User: My target is a bacterial PhoU domain-containing protein. The site is a helical surface together with nearby loops, including the N-terminal stretch.

Target sequence: MNGRARIGFPGTRRGVPRRPFAPPHPPRNEGSGPARTATMPITPAQFGSDLRDIRAELVRQGHAITDMASKVFEAVYQRDTATAREIVTRDDAIDQADVEIERRSVDLLVRASRETCALDPKAIRSILTAVKVNNELERIADATTEVAEKVIRLGDRTTPFPKTLQVMTNSVIGIIRDVVRAFDTSDASLAGAVLASEGAVLNFNDLIVRDAEQRVADGRMTVDVAFELHGIAAMAVTMADHCTNIAEQVIYETTGQIVRHTQGKWVQLPNP

Starting minibinder, 75 residues: HSHSGGGSGDDEEDAELYHDDALLLRDLQNFLPPLIKAYKKTKSKKYKAELKDAINTAKRLIAHAIMMMEEIAAR

Predicted complex (target, then binder):
């Protein structure tokens, strides 16, 4: 049971039902007794309830990951290797929730697909969306672990980091919090604000890289410290990028609009 | 084409249905490769069976979405 390897879920999407709500009746069989083969049929009410439960667990996971990101960036500023070591071992509850959300979403997809009257593109896309959001959250959690590893490598070194790093990382924490709330409340406007915020994070990264290069050139920072600083900033960019992937899903789910982002810019794709 | 009497409501409904199926098709096509990767990697016998069912389901849903889009386009 504990031997299951972590499965990196892909960035995929799921649909939502559009069919009438009248569920199919199970066949009336005398004696019933035919083997209950695999997955029992699902009613529209049960599908809705199961999907709501999966989404609620995703929101709880998102809050836990927001807190983890806040802790890891504070550990960067304080050079707190004890907190960083705790983060590297990861909370078992976070890991268990990731795996369980994945499994429940897969099961729901299979069960929903076996009902002919429940084969609604929007229903299926909603399940695929839950899998995609879960995968993006896991990648944010992985990035926080990588930052923690960098804190451990910095060890006792007290070389000051640029103040722009704290502005950048505070912005990323806010972006993670905002995207979790946008998903929770189906708020396309807040999701749009998340998309618009990525450009500022990329700009901070550029400033940090240039500042670190100057400090190395001036002898104010060693190359190995600059390497860890670059890695921390890169992970902050990675976290923001995964948040924009979640925001795309929220906008699509709530408005039907497909958006693409490239290098901090957004293009609304035309309808087919 | 489709309806006598200026069936603009039917045309709008058909466009929405086509759009929904096109989006589902894109989502399923993006979903399938990583799902297959997870199937090949997992050592859990139970989860491997669940992933196989999900892979087969995704393939059937792709075929269904294509069929529906072709049917709508033929109207």
């Amino acid at each position: 049971m504990n031997g299951r390897a972590r499965i990196g879920f892909p960035g995929t999407r799921r649909g939502v039902p559009r069919r009438p709500f009248a569920p199919p009746h199970p066949p009336r069989n005398e004696g019933s007794g035919p083997a209950r083969t695999a997955t029992m049929p699902i009613t529209p009410a049960q599908f809705g309830s199961d999907l709501r439960d999966i989404r609620a667990e995703l929101v709880r996971q998102g809050h836990a990951i927001t807190d983890m990101a806040s802790k890891v960036f504070e550990a960067v500023y304080q050079r707190d290797t004890a907190t960083a070591r705790e983060i590297v071992t990861r909370d078992d509850a976070i890991d268990q929730a990731d795996v369980e959300i994945e499994r429940r979403s897969v099961d729901l997809l299979v069960r929903a697909s076996r009902e002919t009257c429940a084969l609604d593109p929007k229903a299926i896309r909603s399940i695929l969306t839950a899998v995609k959001v879960n995968n993006e959250l896991e990648r944010i959690a992985d990035a926080t672990t990588e930052v923690a590893e960098k804190v451990i490598r910095l060890g006792d070194r007290t070389t000051p980091f640029p103040k722009t790093l704290q502005v950048m990382t505070n912005s990323v924490i806010g972006i993670i919090r905002d995207v979790v709330r946008a998903f929770d409340t189906s708020d396309a406007s807040l999701a749009g604000a998340v998309l618009a915020s990525e450009g500022a994070v990329l700009n901070f990264n550029d400033l940090i890289v240039r500042d670190a290069e100057q400090r190395v050139a001036d002898g104010r920072m060693t190359v190995d410290v600059a390497f860890e600083l670059h890695g921390i900033a890169a992970m902050a960019v990675t976290m923001a990028d995964h948040c924009t992937n979640i925001a795309e899903q929220v906008i699509y789910e709530t408005t039907g609009q497909i958006v693409r982002h490239t290098q901090g810019k957004w293009v609304q794709l035309p309808n087919p | 084409h489709s309806h006598s009497g200026g069936g603009s409501g039917d045309d709008e409904e058909d466009a929405e249905l086509y759009h929904d199926d096109a989006l589902l098709l894109r989502d399923l096509q993006n979903f399938l490769p990583p799902l297959i990767k997870a199937y090949k990697k997992t050592k859990s016998k139970k989860y491997k069976a669940e992933l196989k069912d999900a892979i087969n389901t995704a393939k059937r849903l792709i075929a269904h979405a294509i069929m529906m889009m072709e049917e709508i386009a033929a109207r």

Expert: The starting binder has no reliably placed pose on this target. All structures and binding outcomes here are computed predictions, with no affinity measurements behind them. Each mutant is compared with the parent sequence, meaning the best design so far.

User: Imagine a mutant differing only by S44->D. How does its affinity compare?

Expert: Its predicted affinity is higher, so it becomes the parent sequence. The binder now adopts a defined pose, but D44, in the loop between its helices, makes no consistent target contact. The contacts leave this gain unexplained.

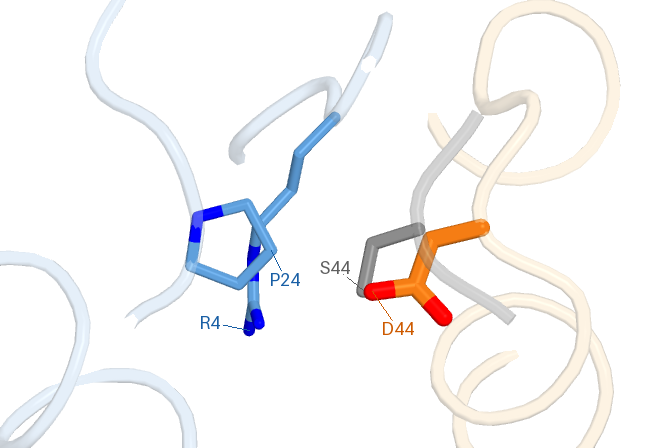
S44->D near target R4 and P24, with the old side chain gray, the new one orange and target residues blue. Each close-up shows one of several predicted models, with close polar atoms joined by dashes; the discussion ignores those that don't recur across predictions.

User: Is there any binding penalty from H19->R with Y47->T?

Expert: Yes, a large predicted penalty, so the parent sequence stays. Beforehand, binder H19 in helix 1 grazes target G256, and Y47 in helix 2 hydrogen-bonds to target E102. The mutant has no dependable pose. Threonine may be too short to replace tyrosine, but either mutation could be responsible.

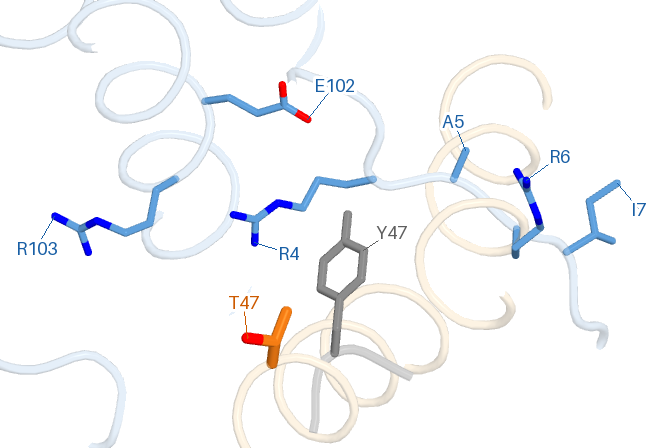
Y47->T with target R4, A5, R6, I7, E102 and R103.

User: Is L28->I with F31->W harmful or helpful?

Expert: Very harmful, the prediction suggests, and neither is kept. In helix 1, binder L28 rests against target L128, while F31 nestles among target I7, F9, L109, L128 and V131. The mutant cannot be placed reliably. Both replacements are hydrophobic, so the trouble may be shape, whether isoleucine's branching or tryptophan's bulk.

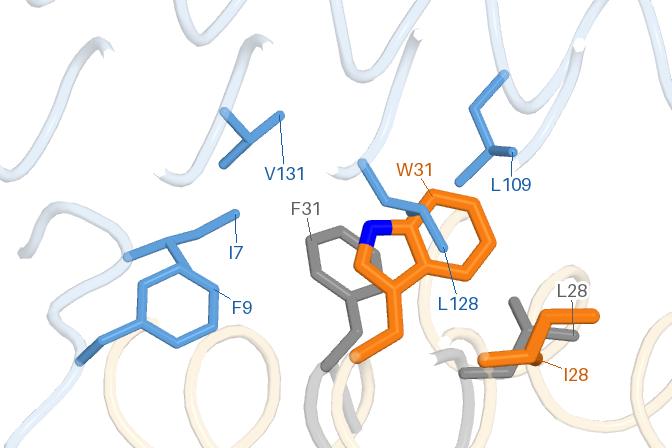
L28->I and F31->W laid onto the earlier pose, with target I7, F9, L109, L128 and V131.

User: Does D21->Y reduce affinity?

Expert: No, predicted affinity increases, and the mutation is carried forward. Binder D21 in helix 1 only brushes target P121, whereas tyrosine packs against it. An aromatic face plausibly suits proline's nonpolar ring better than a carboxylate does.

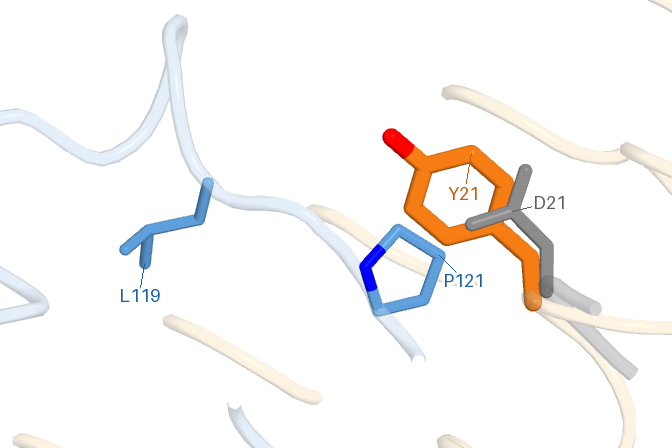
D21->Y with target L119 and P121.

User: Does binding survive D27->P intact?

Expert: No, modelled binding weakens sharply, so D27 stays. This helix 1 aspartate forms a salt bridge with target R125 and both hydrogen-bonds to and leans on target Y252. Proline touches target L128 and Y252 but makes neither polar interaction. The pose shifts, with binder F31 losing target I7 and F9, and binder L35 losing I7. Lacking a backbone amide hydrogen, proline may also distort the helix.

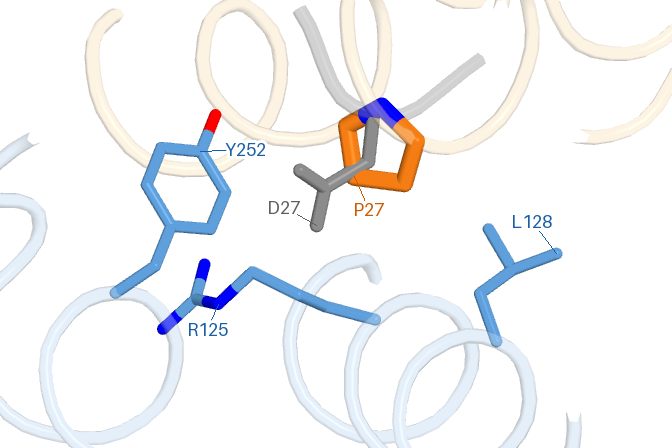
D27->P with target R125, L128 and Y252.

User: Is the mutant with N30->E and L35->V worth synthesizing for tighter binding?

Expert: Likely yes: it is predicted to bind better and becomes the parent sequence. In helix 1, binder N30 skims target F9, whereas E30 forms a salt bridge with target K132. Binder position 35 contacts target I7 as either leucine or valine. Elsewhere, binder F31 loses target I7 and V131, and binder R26 approaches the like-charged target R260. The new bridge may outweigh these changes, though neither mutation is tested alone.

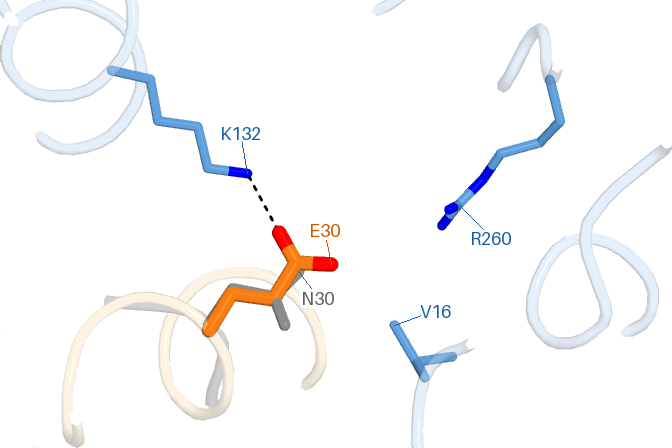
N30->E with target V16, K132 and R260, the old binder laid onto the new pose.

User: Suppose the parent sequence takes R26->G and Y47->L. How does affinity compare?

Expert: It is predicted to be much lower, so both are dropped. Binder R26 in helix 1 lies against target I258, although close to the positive K132 and R260. Binder Y47 contacts target A5 and R103 and hydrogen-bonds to E102. Glycine holds no lasting contact, and leucine just grazes target P24. The binder shifts, its P34 leaving target I7, G8 and F9. Lost packing or glycine's flexibility may outweigh any relief from repulsion.

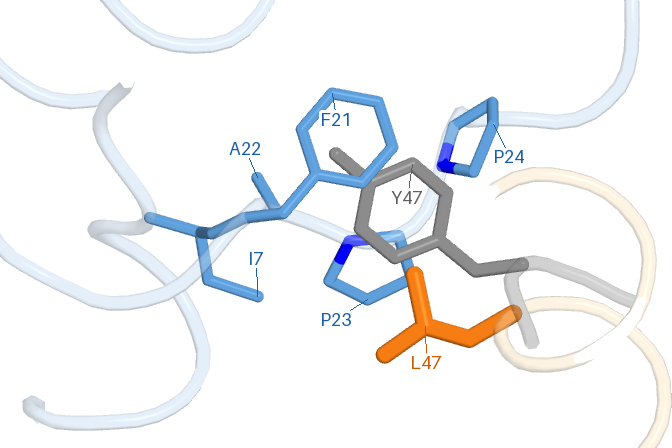
Y47->L with target I7, F21, A22, P23 and P24, the old binder laid onto the new pose.

User: Any penalty from L24->F with I62->V?

Expert: Yes, a large computed one, and the parent sequence stands. Binder L24 in helix 1 fits against target P121, I124 and R125, while I62 in helix 2 has no regular target contact. No trustworthy pose emerges for the mutant. Phenylalanine may crowd the interface, or valine may loosen the binder's own fold.

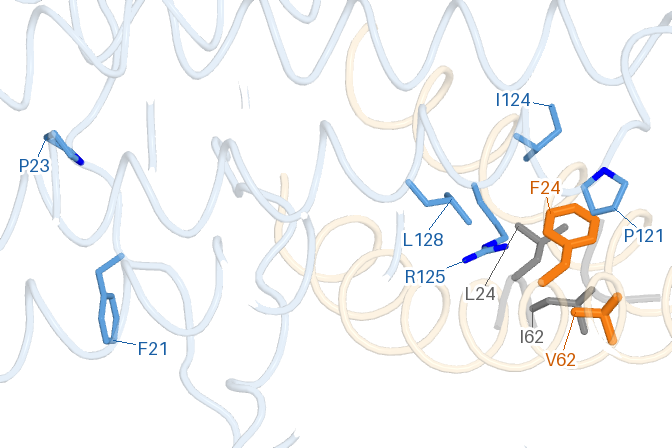
L24->F and I62->V with target residues including P121, I124, R125 and L128.

User: Is D53->E harmful or helpful?

Expert: Neither, by prediction, so it is not kept. Both side chains contact target V110 from helix 2, and glutamate adds a salt bridge to target R114. Binder L23 gains target G256 and binder R26 moves away from target R260, but binder D20 loses its bridge to target R125. These changes may cancel.

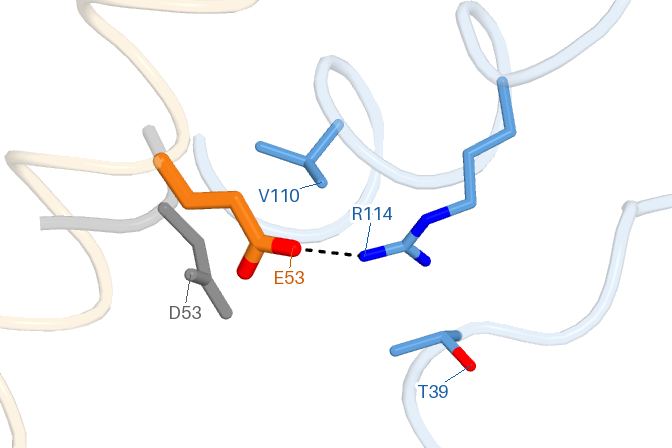
D53->E with target T39, V110 and R114.

User: Does D20->P reduce affinity?

Expert: Yes, predicted affinity decreases, so D20 remains. From helix 1, it touches target P121 and K122 and bridges to R125; proline retains only P121. Binder loop residues T42, K43 and D44 gain hydrogen bonds to the backbone of target G3, apparently without compensating. The lost contacts and proline's strain on a helix could both contribute.

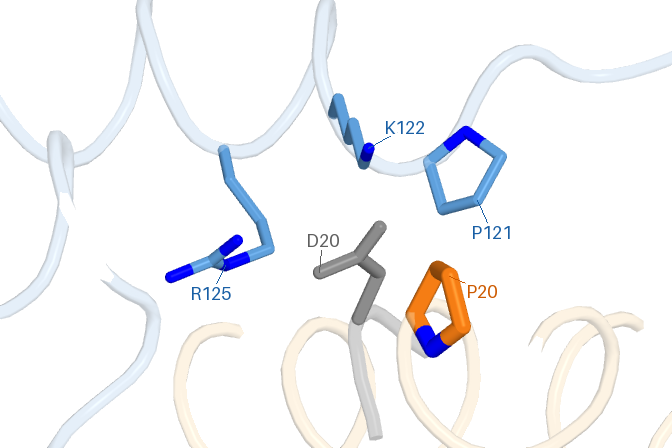
D20->P with target P121, K122 and R125.

User: Does binding survive H1->V intact?

Expert: Yes, modelled binding is about the same, and the parent sequence is unchanged. Neither residue engages the target steadily from the binder's N-terminal loop. Binder A38 loses contact with target A5 at no evident cost.

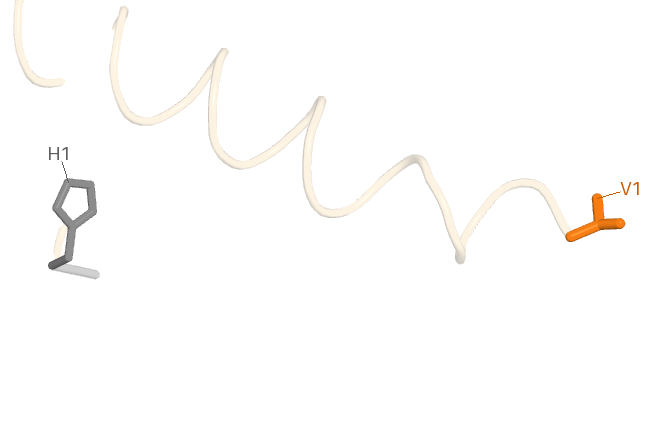
H1->V, the old binder laid onto the new pose, with no target residue close enough to draw.

User: Is L51->F with T57->A worth synthesizing for tighter binding?

Expert: Probably, since predicted binding improves, and both join the parent sequence. In helix 2, binder L51 scarcely reaches target I7 and V106, whereas F51 packs against target R4, A5 and I7. Binder A57 keeps threonine's contact with target V110 but loses L109.

Binder F31 regains target I7, and binder T42 and K43 hydrogen-bond to the target backbone at A5 and G3. Meanwhile, binder D20 loses its bridge to target R125, P34 its contact with target G8, and Y47 its hydrogen bond to target E102. The larger ring may secure the target's N-terminal loop, but the two mutations' effects cannot be separated.

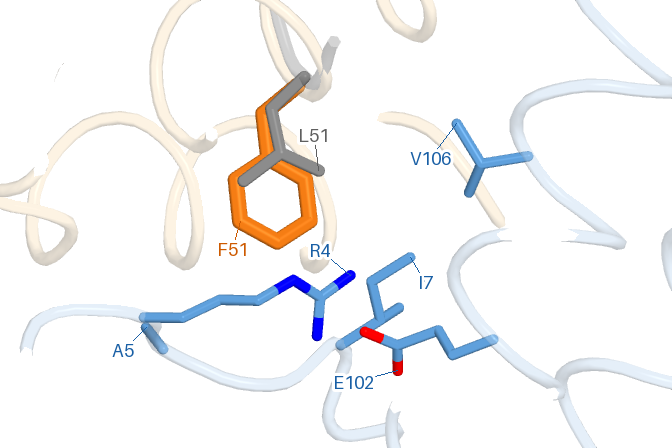
L51->F with target R4, A5, I7, E102 and V106.

User: Imagine R26->G and Y47->L on this parent sequence. How does affinity compare?

Expert: Predicted affinity is lower, though the drop is smaller than before, and neither is kept. Binder R26 now contacts target I258 and Y252, hydrogen-bonding to the latter, while binder Y47 rests on target R4 and R103. Glycine keeps none of this, and leucine merely brushes target P23. The pose shifts, pulling binder P34 and A38 off target I7 and breaking T42's bond to target A5. The pair thus seems to matter even without the hydrogen bond to target E102.

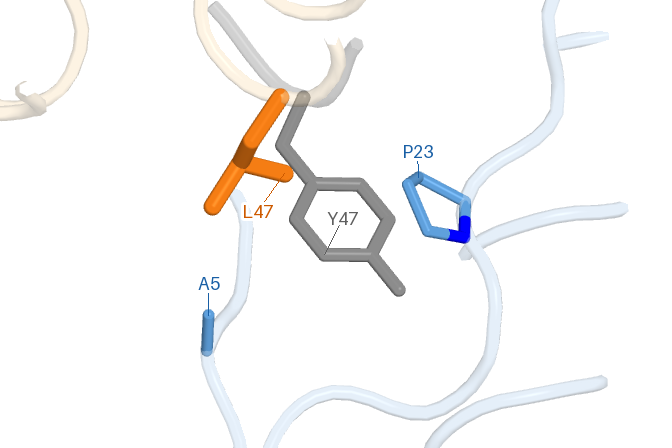
Y47->L with target A5 and P23, the old binder laid onto the new pose.

User: Any penalty from A22->L?

Expert: None is predicted, and no bonus either, so A22 stays. This helix 1 alanine has no persistent target contact, and leucine only grazes target P272, probably too lightly to matter.

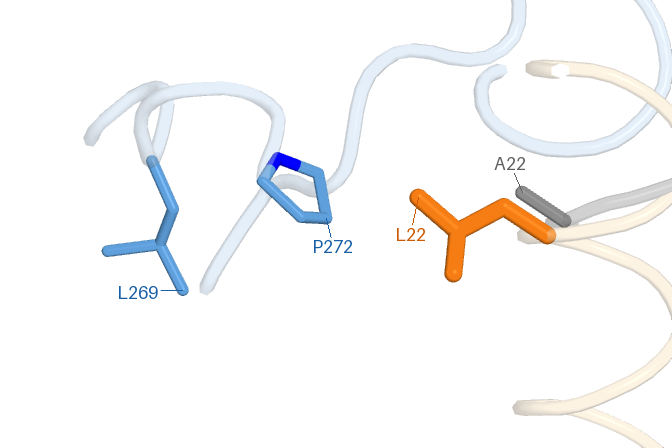
A22->L with target L269 and P272.

User: Which design is best overall?

Expert: The one carrying S44->D, D21->Y, N30->E, L35->V, L51->F and T57->A. It is predicted to bind far better than the start, through a confidently modelled interface.

Its sequence: HSHSGGGSGDDEEDAELYHDYALLLRDLQEFLPPVIKAYKKTKDKKYKAEFKDAINAAKRLIAHAIMMMEEIAAR

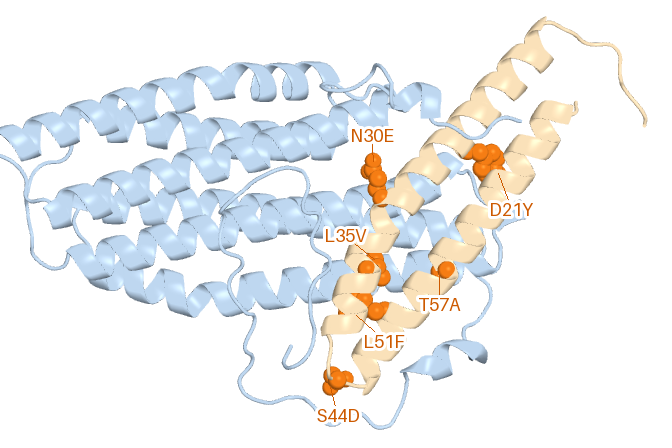
The whole final complex, with the target pale blue, the binder pale orange and side chains that differ from the start as orange spheres.

User: What does this target want from a binder?

Expert: The predictions favor nonpolar packing along helix 1: an aromatic Y21 on target P121, L24 against target I124, and L28 and F31 around target L128. Beside these, they favor acidic D27 and E30 facing target R125 and K132, with binder R26 and D27 hydrogen-bonding to target Y252.

At the target's N-terminal loop, they favor binder P34, V35 and A38 around target I7, aromatic Y47 and F51 against target R4, and backbone hydrogen bonds from the binder's connecting loop. Several of these preferences rest on contacts or paired mutations alone.

They disfavor proline at binder positions 20 and 27, and the paired changes that shrink Y47 or enlarge L24 or F31. The substitutions at binder positions 1, 22 and 53 offer no expected gain, even when one adds a salt bridge.